Side-chain requirements for an antibody Fv against a RelE/ParE family toxin

An acidic, largely helical surface poses a difficult chemical problem for a binder. Its carboxylates and amides are well solvated, and covering them pays only if the binder replaces the hydrogen bonds they made with water. The site studied here, on a type II toxin-antitoxin system RelE/ParE family toxin from Vibrionaceae, was of this kind, with isoleucines scattered among the polar groups and a short strand alongside.

Target sequence: MAQPEILYTETCYNTIDDRINYFSQWNDENAVIERMEVLINRFENNVSDNPEIYSRCRELSEFGITDIRQFSADGFRVLYEYNETLNKITVLLLLSDKQDLQKTLVDYCLIYK

Starting Fv: VH: QVQLQESGPGLVKPSETLSLTCTVSGFSISNERFHWVRQAPGKGLEWLGVIKSSGLTYYNTPFTSRLTISVDTSKNQFSLKLSSVTAADTAVYYCARQISFALLHWGQGTLVTVSS VL: EIVLTQSPDFQSVTPKEKVTITCRASQSVRSWLHWYQQKPDQSPKLLIKHATTLESGIPSRFSGSGSGTDFTLTINSLEAEDAATYYCQQSRSQLWTFGQGTKLEIK

Computed backbone of the complex, before any changes:
């Protein structure tokens, strides 16, 4: 069984960097960077065996966007989609539980398109 | 005490397959990312690719047709195979562990010479 | 592919001097730029991660700065043991790349 290809969007990289910078104001930067990597590794291990293991993002489903799924752990959410035909996971963005998804999408111009 | 150790033949004939193993001690390789990096004599560092404990890989573009990186979690090892080698593949080969999006722990490196 | 270009390729330096090494990326890597030190016949050693974060156990005379495309590694008051080749590396894309290296020698 082939493992899915996992790709991160430019926006996703930007949201990860922004969360590192944000939390480093209040926490040791080395620990924040390591915590973020642990989160990403956990996400990838879980979706590699079953790309559709996590439920669809409810907020986006209310806008009619039903193919985006959400992994939640350690106070963060990772939004991704899975293309079954290509066996490809596209990771769209990372946000903390305290962030408003609509505001985050506007800030990164995702809804604007 | 965390250690990575490369092992494998130091001499490989042209057109054959270069095969190396990195043995990890001091921690379990579960949920970790491991990289191979090489350095031709007198040259800079060249990134070859990455493998996660799940088996997911990503290879540097020139190597996508020749390179295979694999992991064996039961043996706490990961491996590199590079097919159809030429003299240009002569280098010191390093395995390295990713921590905080960078390469923190490195093996000592092993020289592989491609020569008839 | 993100190309990292270091400057200078080589520098002969005097102990106690301040030394700067630059790394320029062909496109923005934001803060996903790291610095390594490699002494002859040794493995590379991580110095700075995420552009500015000093790795645990690295002397405070080393520092990193920059974001985006232009980055600097600084050694305040060079020690003889700092003679080595220095590399920048980006992890912004899944295709990781290294700079070509900067060799520092002691006069």
């Amino acid at each position: 069984m082939a493992q899915p290809e996992i790709l991160y969007t430019e926006t996703c990289y930007n949201t990860i960097d922004d969360r590192i910078n944000y939390f480093s104001q209040w926490n040791d930067e080395n620990a924040v960077i390591e915590r973020m990597e642990v989160l990403i590794n956990r996400f990838e291990n879980n979706v590699s065996d079953n790309p559709e293991i996590y439920s669809r993002c409810r907020e986006l489903s209310e806008f009619g966007i039903t193919d985006i799924r959400q992994f939640s752990a350690d106070g963060f959410r990772v939004l991704y989609e899975y293309n079954e035909t290509l066996n490809k996971i596209t990771v769209l963005l990372l946000l903390s539980d305290k962030q408003d998804l609509q505001k985050t999408l506007v800030d990164y111009c995702l809804i604007y398109k | 005490q965390v250690q990575l150790q490369e092992s494998g033949p130091g001499l490989v004939k042209p057109s054959e397959t270069l095969s190396l193993t990195c043995t990890v001690s001091g921690f379990s390789i579960s949920n970790e990312r491991f990289h191979w990096v090489r350095q031709a004599p007198g040259k800079g560092l060249e990134w070859l690719g990455v493998i996660k404990s799940s088996g997911l890989t990503y290879y540097n573009t020139p190597f996508t047709s020749r390179l295979t990186i694999s992991v064996d979690t039961s043996k706490n090892q990961f491996s590199l195979k590079l097919s159809s080698v030429t003299a240009a593949d002569t280098a010191v080969y390093y395995c390295a562990r990713q921590i905080s999006f960078a390469l923190l722990h490195w093996g000592q490196g092993t020289l592989v010479t491609v020569s008839s | 592919e993100i190309v990292l270009t270091q400057s200078p390729d080589f520098q002969s330096v005097t102990p106690k001097e301040k030394v700067t090494i630059t790394c320029r990326a062909s496109q923005s890597v934001r803060s996903w730029l790291h610095w390594y030190q490699q002494k002859p016949d040794q493995s590379p050693k991580l110095l700075i991660k995420h552009a500015t974060t000093l790795e645990s156990g690295i002397p405070s005379r080393f520092s990193g700065s920059g974001s985006g495309t232009d980055f600097t590694l600084t050694i305040n008051s060079l020690e003889a043991e700092d003679a080595a080749t220095y590399y920048c590396q980006q992890s912004r894309s899944q295709l990781w790349t290294f700079g070509q290296g900067t060799k520092l020698e002691i006069k």

Single substitutions were made in the Fv heavy chain (HC) or light chain (LC), and each mutant was built on, and compared with, the best design so far. All structures and outcomes were computed, so every change in binding described here is a prediction rather than a measurement. Residues are numbered sequentially along each chain, not by an antibody convention.

(1) HC L56I, in CDR-H2, was predicted to be harmful. The leucine had only grazed target Q3, P4 and S48, yet with isoleucine the complex could not be modelled with confidence. Branching next to the backbone may have suited the loop poorly, since such marginal contacts hardly explained the loss.

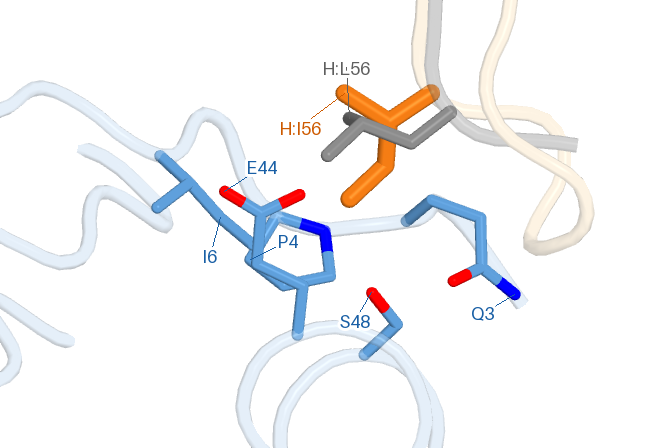
HC L56I, with the old side chain in gray, the new one in orange, and target Q3, P4, I6, E44 and S48 in blue. Only one of the repeated predictions is pictured each time, with dashes for its possible hydrogen bonds; a bond that most other predictions lack is treated as absent in the text.

(2) With HC S53T, in the same loop, predicted affinity fell. The serine had made no persistent contact with the target, and the mutant had no reliable binding geometry. The added methyl group may have crowded the loop, but the contacts gave no direct explanation.

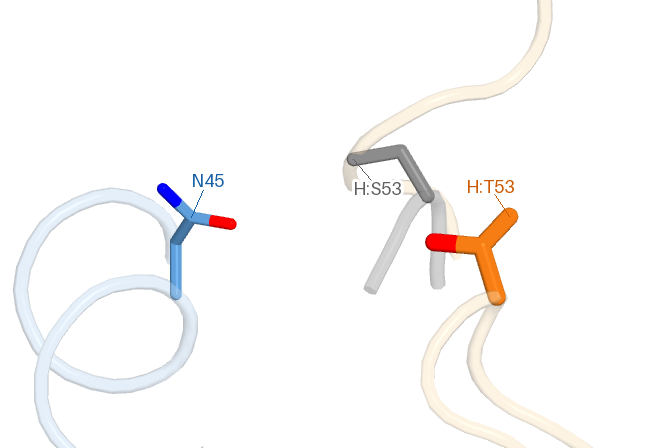
HC S53T, shown with target N45.

(3) HC Q98H, in CDR-H3, made the Fv less likely to bind, by the model. The glutamine had lain against target E37 and hydrogen-bonded to it, whereas the mutant could not be placed confidently. A rigid imidazole probably could not present a donor to the carboxylate as the flexible amide had.

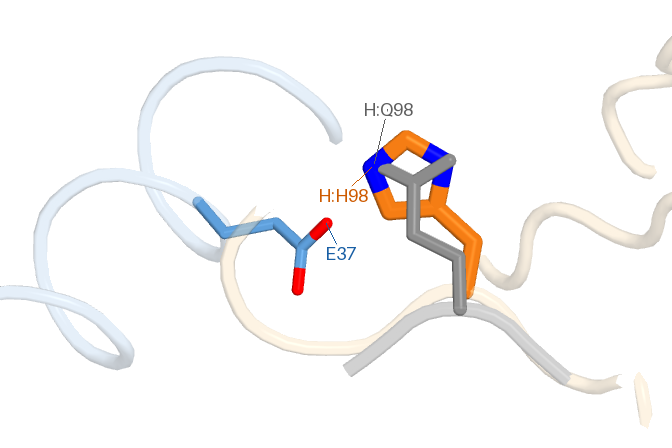
HC Q98H, laid onto the pose of the earlier design, with target E37.

(4) HC E32Y, in CDR-H1, was predicted to be harmless but brought no gain. Neither glutamate nor tyrosine engaged the target steadily, which may be why removing a negative charge made no difference even against an acidic site. The starting Fv remained the best design so far.

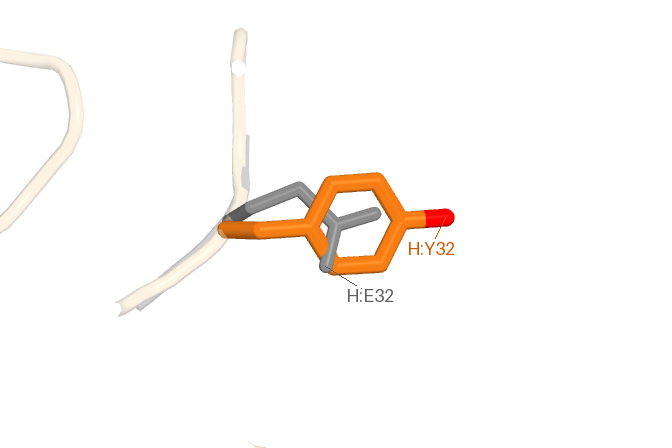
HC E32Y, with no target residue near enough to be drawn.

(5) HC K52N, in CDR-H2, produced a large predicted gain and was carried forward. The lysine's salt bridge with target E44 gave way to a hydrogen bond from asparagine to target N45. Nearby, HC S54 gained hydrogen bonds to target N45 and, through its backbone, to Q3, while HC L56 settled against target E44. CDR-H3 gave up some packing, that of HC S100 with target I33 and of HC F101 with target M36 and I40. The shorter side chain plausibly let CDR-H2 approach more closely, forming a polar network worth more than an exposed ion pair.

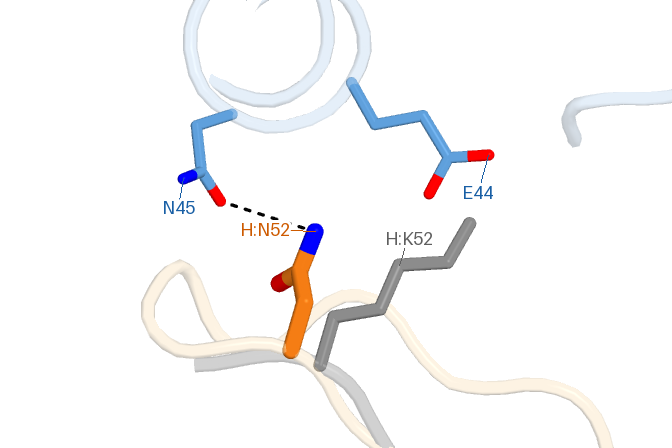
HC K52N, shown with target E44 and N45.

(6) LC H50V, in CDR-L2, was predicted to be severely damaging. Both histidine and valine rested against target I33, so the local contact did not explain the result. The differences appeared in CDR-H2, where HC S54 exchanged its hydrogen bonds to target Q3 and N45 for bonding to S48, HC L56 shifted from target I6 to Q3, and the HC T57 backbone bonded to target Q3. The histidine may therefore have helped to set the orientation of the whole Fv.

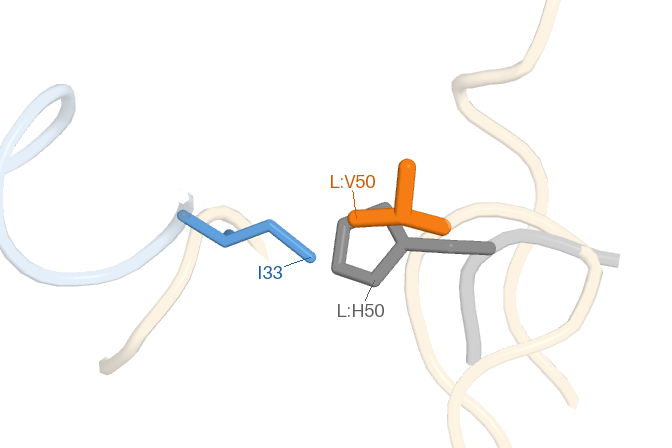
LC H50V, shown with target I33.

(7) HC F101N, in CDR-H3, gave a large predicted loss. The phenylalanine had covered target I33 and E37 while its backbone hydrogen-bonded to E37, and no dependable model of the complex emerged with asparagine. A small polar amide was presumably a poor replacement for a broad ring over this partly hydrophobic stretch of helix.

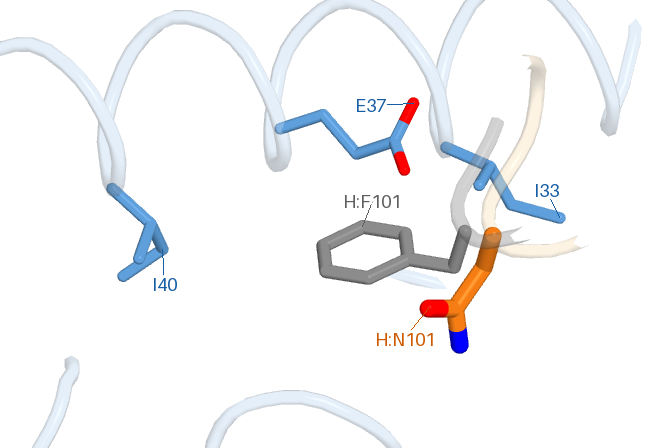
HC F101N, shown with target I33, E37 and I40.

(8) HC F101M was predicted to be harmful. Methionine preserved the backbone hydrogen bond and the packing at target E37 but lost the contact with I33. Elsewhere, the links from HC N31, S54 and L56 to target N45, Q3 and I6, respectively, disappeared, although LC T53 gained a hydrogen bond to target E29. A flexible nonpolar chain seemed to replace the ring only in part.

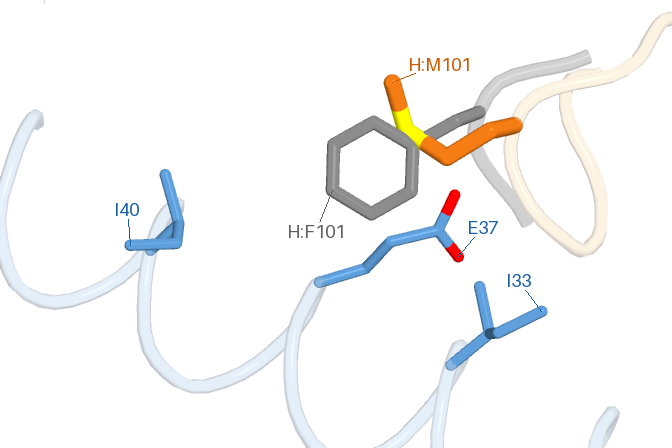
HC F101M, shown with target I33, E37 and I40.

(9) Predicted affinity fell sharply with HC S100I, also in CDR-H3. The serine had hydrogen-bonded to target N30 and E34, and through its backbone to E37; the mutant found no convincing position on the toxin. Isoleucine has no hydroxyl, and it probably forced nonpolar bulk among groups that needed hydrogen-bonding partners.

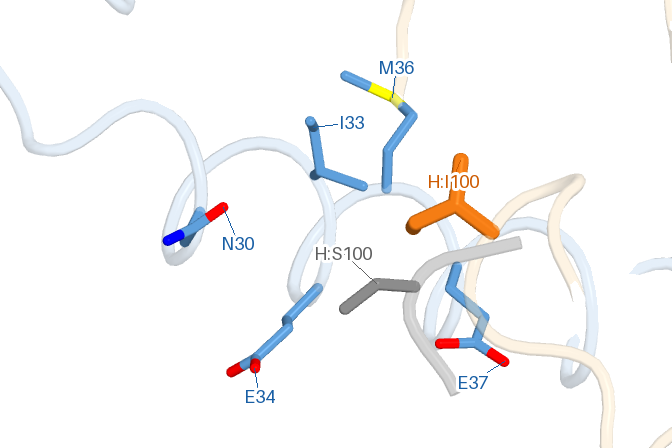
HC S100I, shown with target N30, I33, E34, M36 and E37.

(10) HC R33H, in CDR-H1, was predicted to be tolerated, without improvement, and was not retained. Arginine had hydrogen-bonded to target N41 and formed a salt bridge with E44, and histidine hydrogen-bonded to both. Among the accompanying adjustments, HC N52 switched from target N45 to E44, and HC Y58 met target L7. A full positive charge thus appeared dispensable as long as the same polar partners were served.

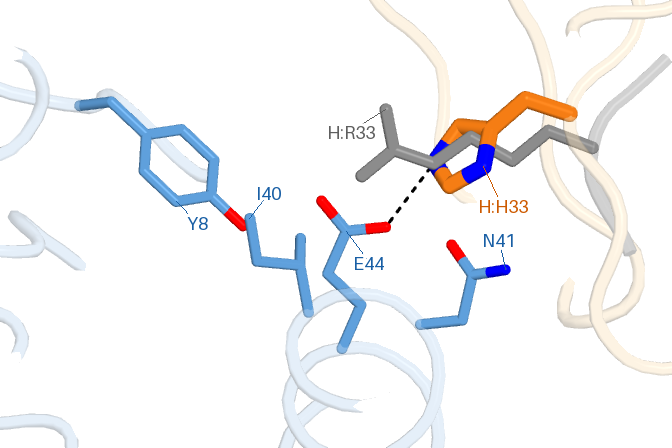
HC R33H, shown with target Y8, I40, N41 and E44.

(11) HC N31M, in the same loop, left predicted affinity about where it was. The backbone hydrogen bond to target N41 survived, while the side-chain bond to N45 was replaced by packing against target R42 and N45. HC S53 took over from HC S54 in bonding to target N45, and HC F101 regained target I40. These exchanges apparently cancelled, and the asparagine was kept.

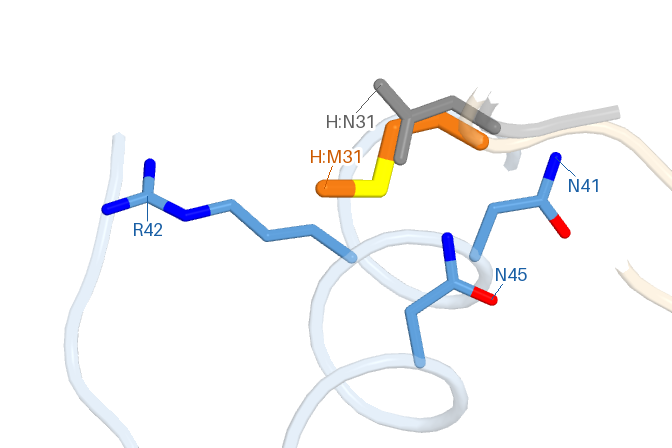
HC N31M, shown with target N41, R42 and N45.

(12) HC I99H, in CDR-H3, was neutral by the model and was not adopted. Isoleucine had only brushed target E34 and E37, whereas histidine leaned on E34 and hydrogen-bonded to it. The new bond may have done no more than repay the cost of stripping water from the two groups.

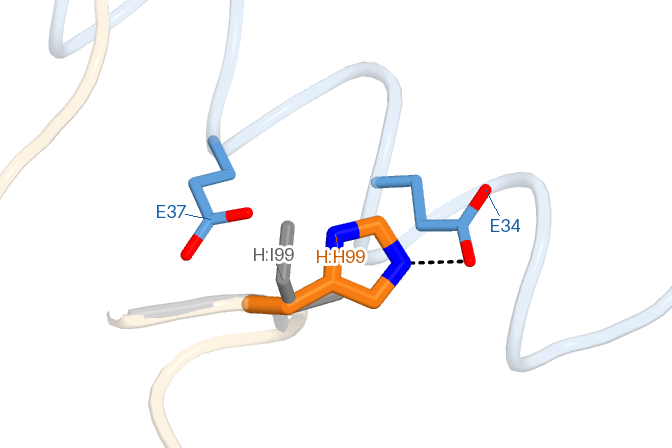
HC I99H, shown with target E34 and E37.

(13) HC S54R, in CDR-H2, brought neither a predicted gain nor a loss. Like serine, arginine lay against target N45 and bonded through its backbone to Q3. It hydrogen-bonded to the backbone of target N45, reached S48 and formed a salt bridge with D49, while HC L56 lost its contact with target S48. Ordering a long, solvated side chain probably offset the added attraction, and serine stayed.

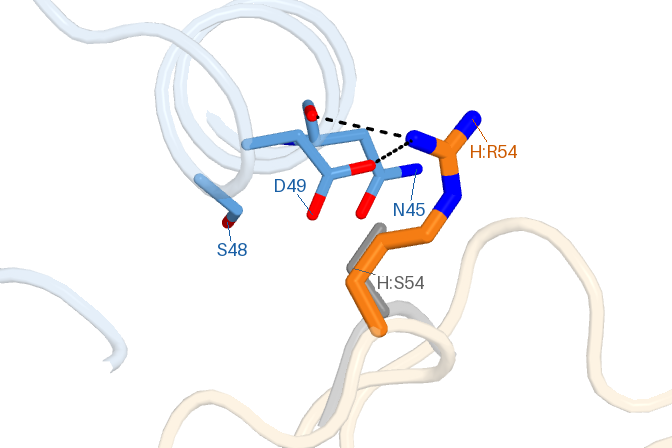
HC S54R, shown with target N45, S48 and D49.

(14) HC R33S made the Fv far less likely to bind, by the model. Arginine had engaged target N41 and E44, and with serine the arrangement of the complex became uncertain. Given that histidine had been tolerated, the likely requirement was a polar side chain long enough to reach these residues.

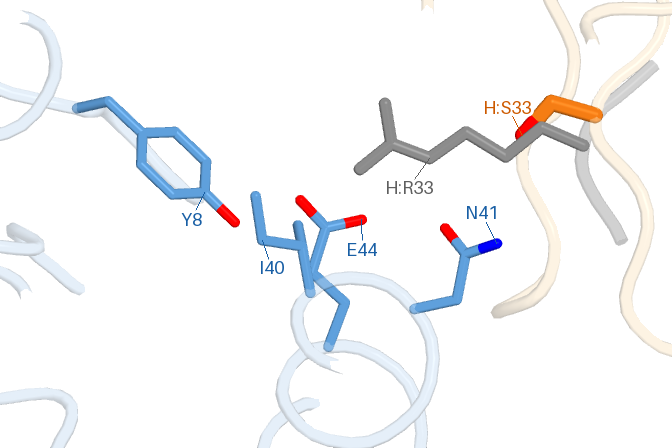
HC R33S, shown with target Y8, I40, N41 and E44.

(15) HC F101L was predicted to be very harmful. Like methionine, leucine retained the packing and backbone bond at target E37 but lost I33, and the neighbouring HC S100 no longer bonded to target N30. Contacts between CDR-H2 and target Q3 and I6 also shifted. Taken together, the substitutions at this position suggested that hydrophobicity alone was insufficient and that the size and flat shape of the ring mattered.

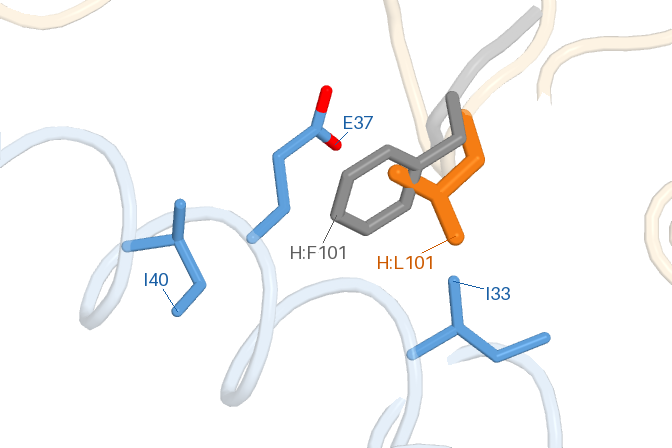
HC F101L, shown with target I33, E37 and I40.

(16) HC L56S was predicted to be advantageous, and it joined HC K52N in the best design so far. Leucine had rested against target I6, E44 and S48, whereas serine hydrogen-bonded to S48 and the backbone of P4. HC N52 moved from target N45 to E44, HC S53 bonded to target N45, and HC Y58 packed against target L7, although target D17 lost its packing with LC W32 and its salt bridge with LC R92. A small hydroxyl seemed to suit this polar edge better than aliphatic bulk, consistent with the earlier isoleucine result in the starting Fv.

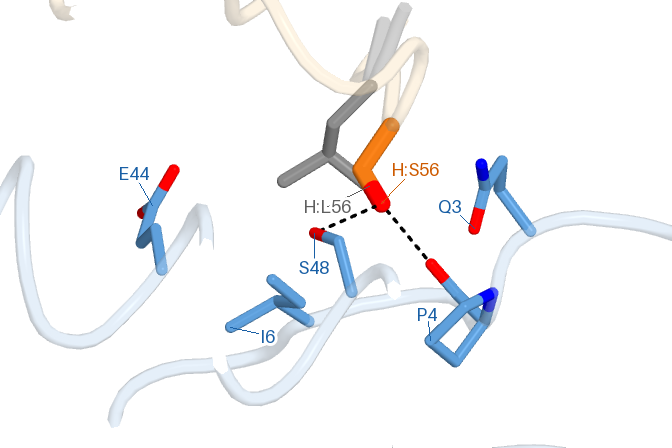
HC L56S, shown with target Q3, P4, I6, E44 and S48.

(17) With HC I99L, predicted affinity was essentially unchanged, and the substitution was not kept. Leucine, like isoleucine, made only glancing contact with target E34 and E37, and HC S54 lost a hydrogen bond to target N45 at no evident cost. As with histidine, the side chain at this position appeared to contribute little.

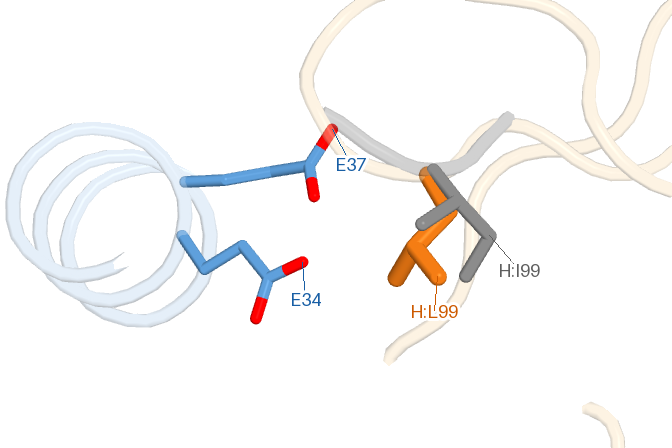
HC I99L, shown with target E34 and E37.

The best design overall was HC K52N/L56S, with the LC unchanged. By the model it was far more likely to bind than the starting Fv, and its interface was predicted with confidence.

Final Fv: VH: QVQLQESGPGLVKPSETLSLTCTVSGFSISNERFHWVRQAPGKGLEWLGVINSSGSTYYNTPFTSRLTISVDTSKNQFSLKLSSVTAADTAVYYCARQISFALLHWGQGTLVTVSS VL: EIVLTQSPDFQSVTPKEKVTITCRASQSVRSWLHWYQQKPDQSPKLLIKHATTLESGIPSRFSGSGSGTDFTLTINSLEAEDAATYYCQQSRSQLWTFGQGTKLEIK

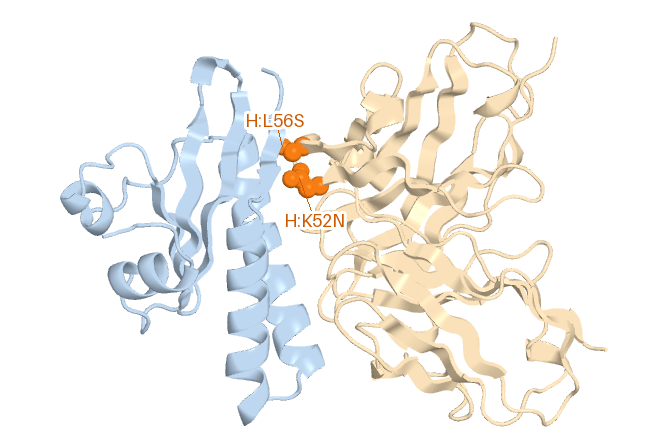
The final complex, with the target in pale blue, the Fv in pale orange and the side chains of HC K52N/L56S as orange spheres.

The predictions favored a compact, polar CDR-H2, in which HC N52, S53, S54 and S56 hydrogen-bonded to target Q3, P4, E44, N45 and S48. In CDR-H3 they favored an amide at HC 98 for target E37, a small hydroxyl at HC 100 for target N30 and E34, and an aromatic ring at HC 101 over target I33, E37 and I40. HC 33 called for a donor able to reach target E44, either arginine or histidine, and LC 50 preferred histidine to valine. LC R30, W32, R92 and Q94 held the target from I6 to I20 in the model, but their requirements were not tested.

The changes to avoid, by these predictions, were β-branched replacements at HC 53, 56 and 100, shortening HC 33 to serine, and removing the ring at HC 101 or LC 50. HC 31, 32, 54 and 99 accepted the substitutions tried, but even a new hydrogen bond or salt bridge there brought no predicted gain. Despite its acidity, this site was best served in the models by short, well-placed neutral hydrogen-bonding groups alongside an aromatic anchor.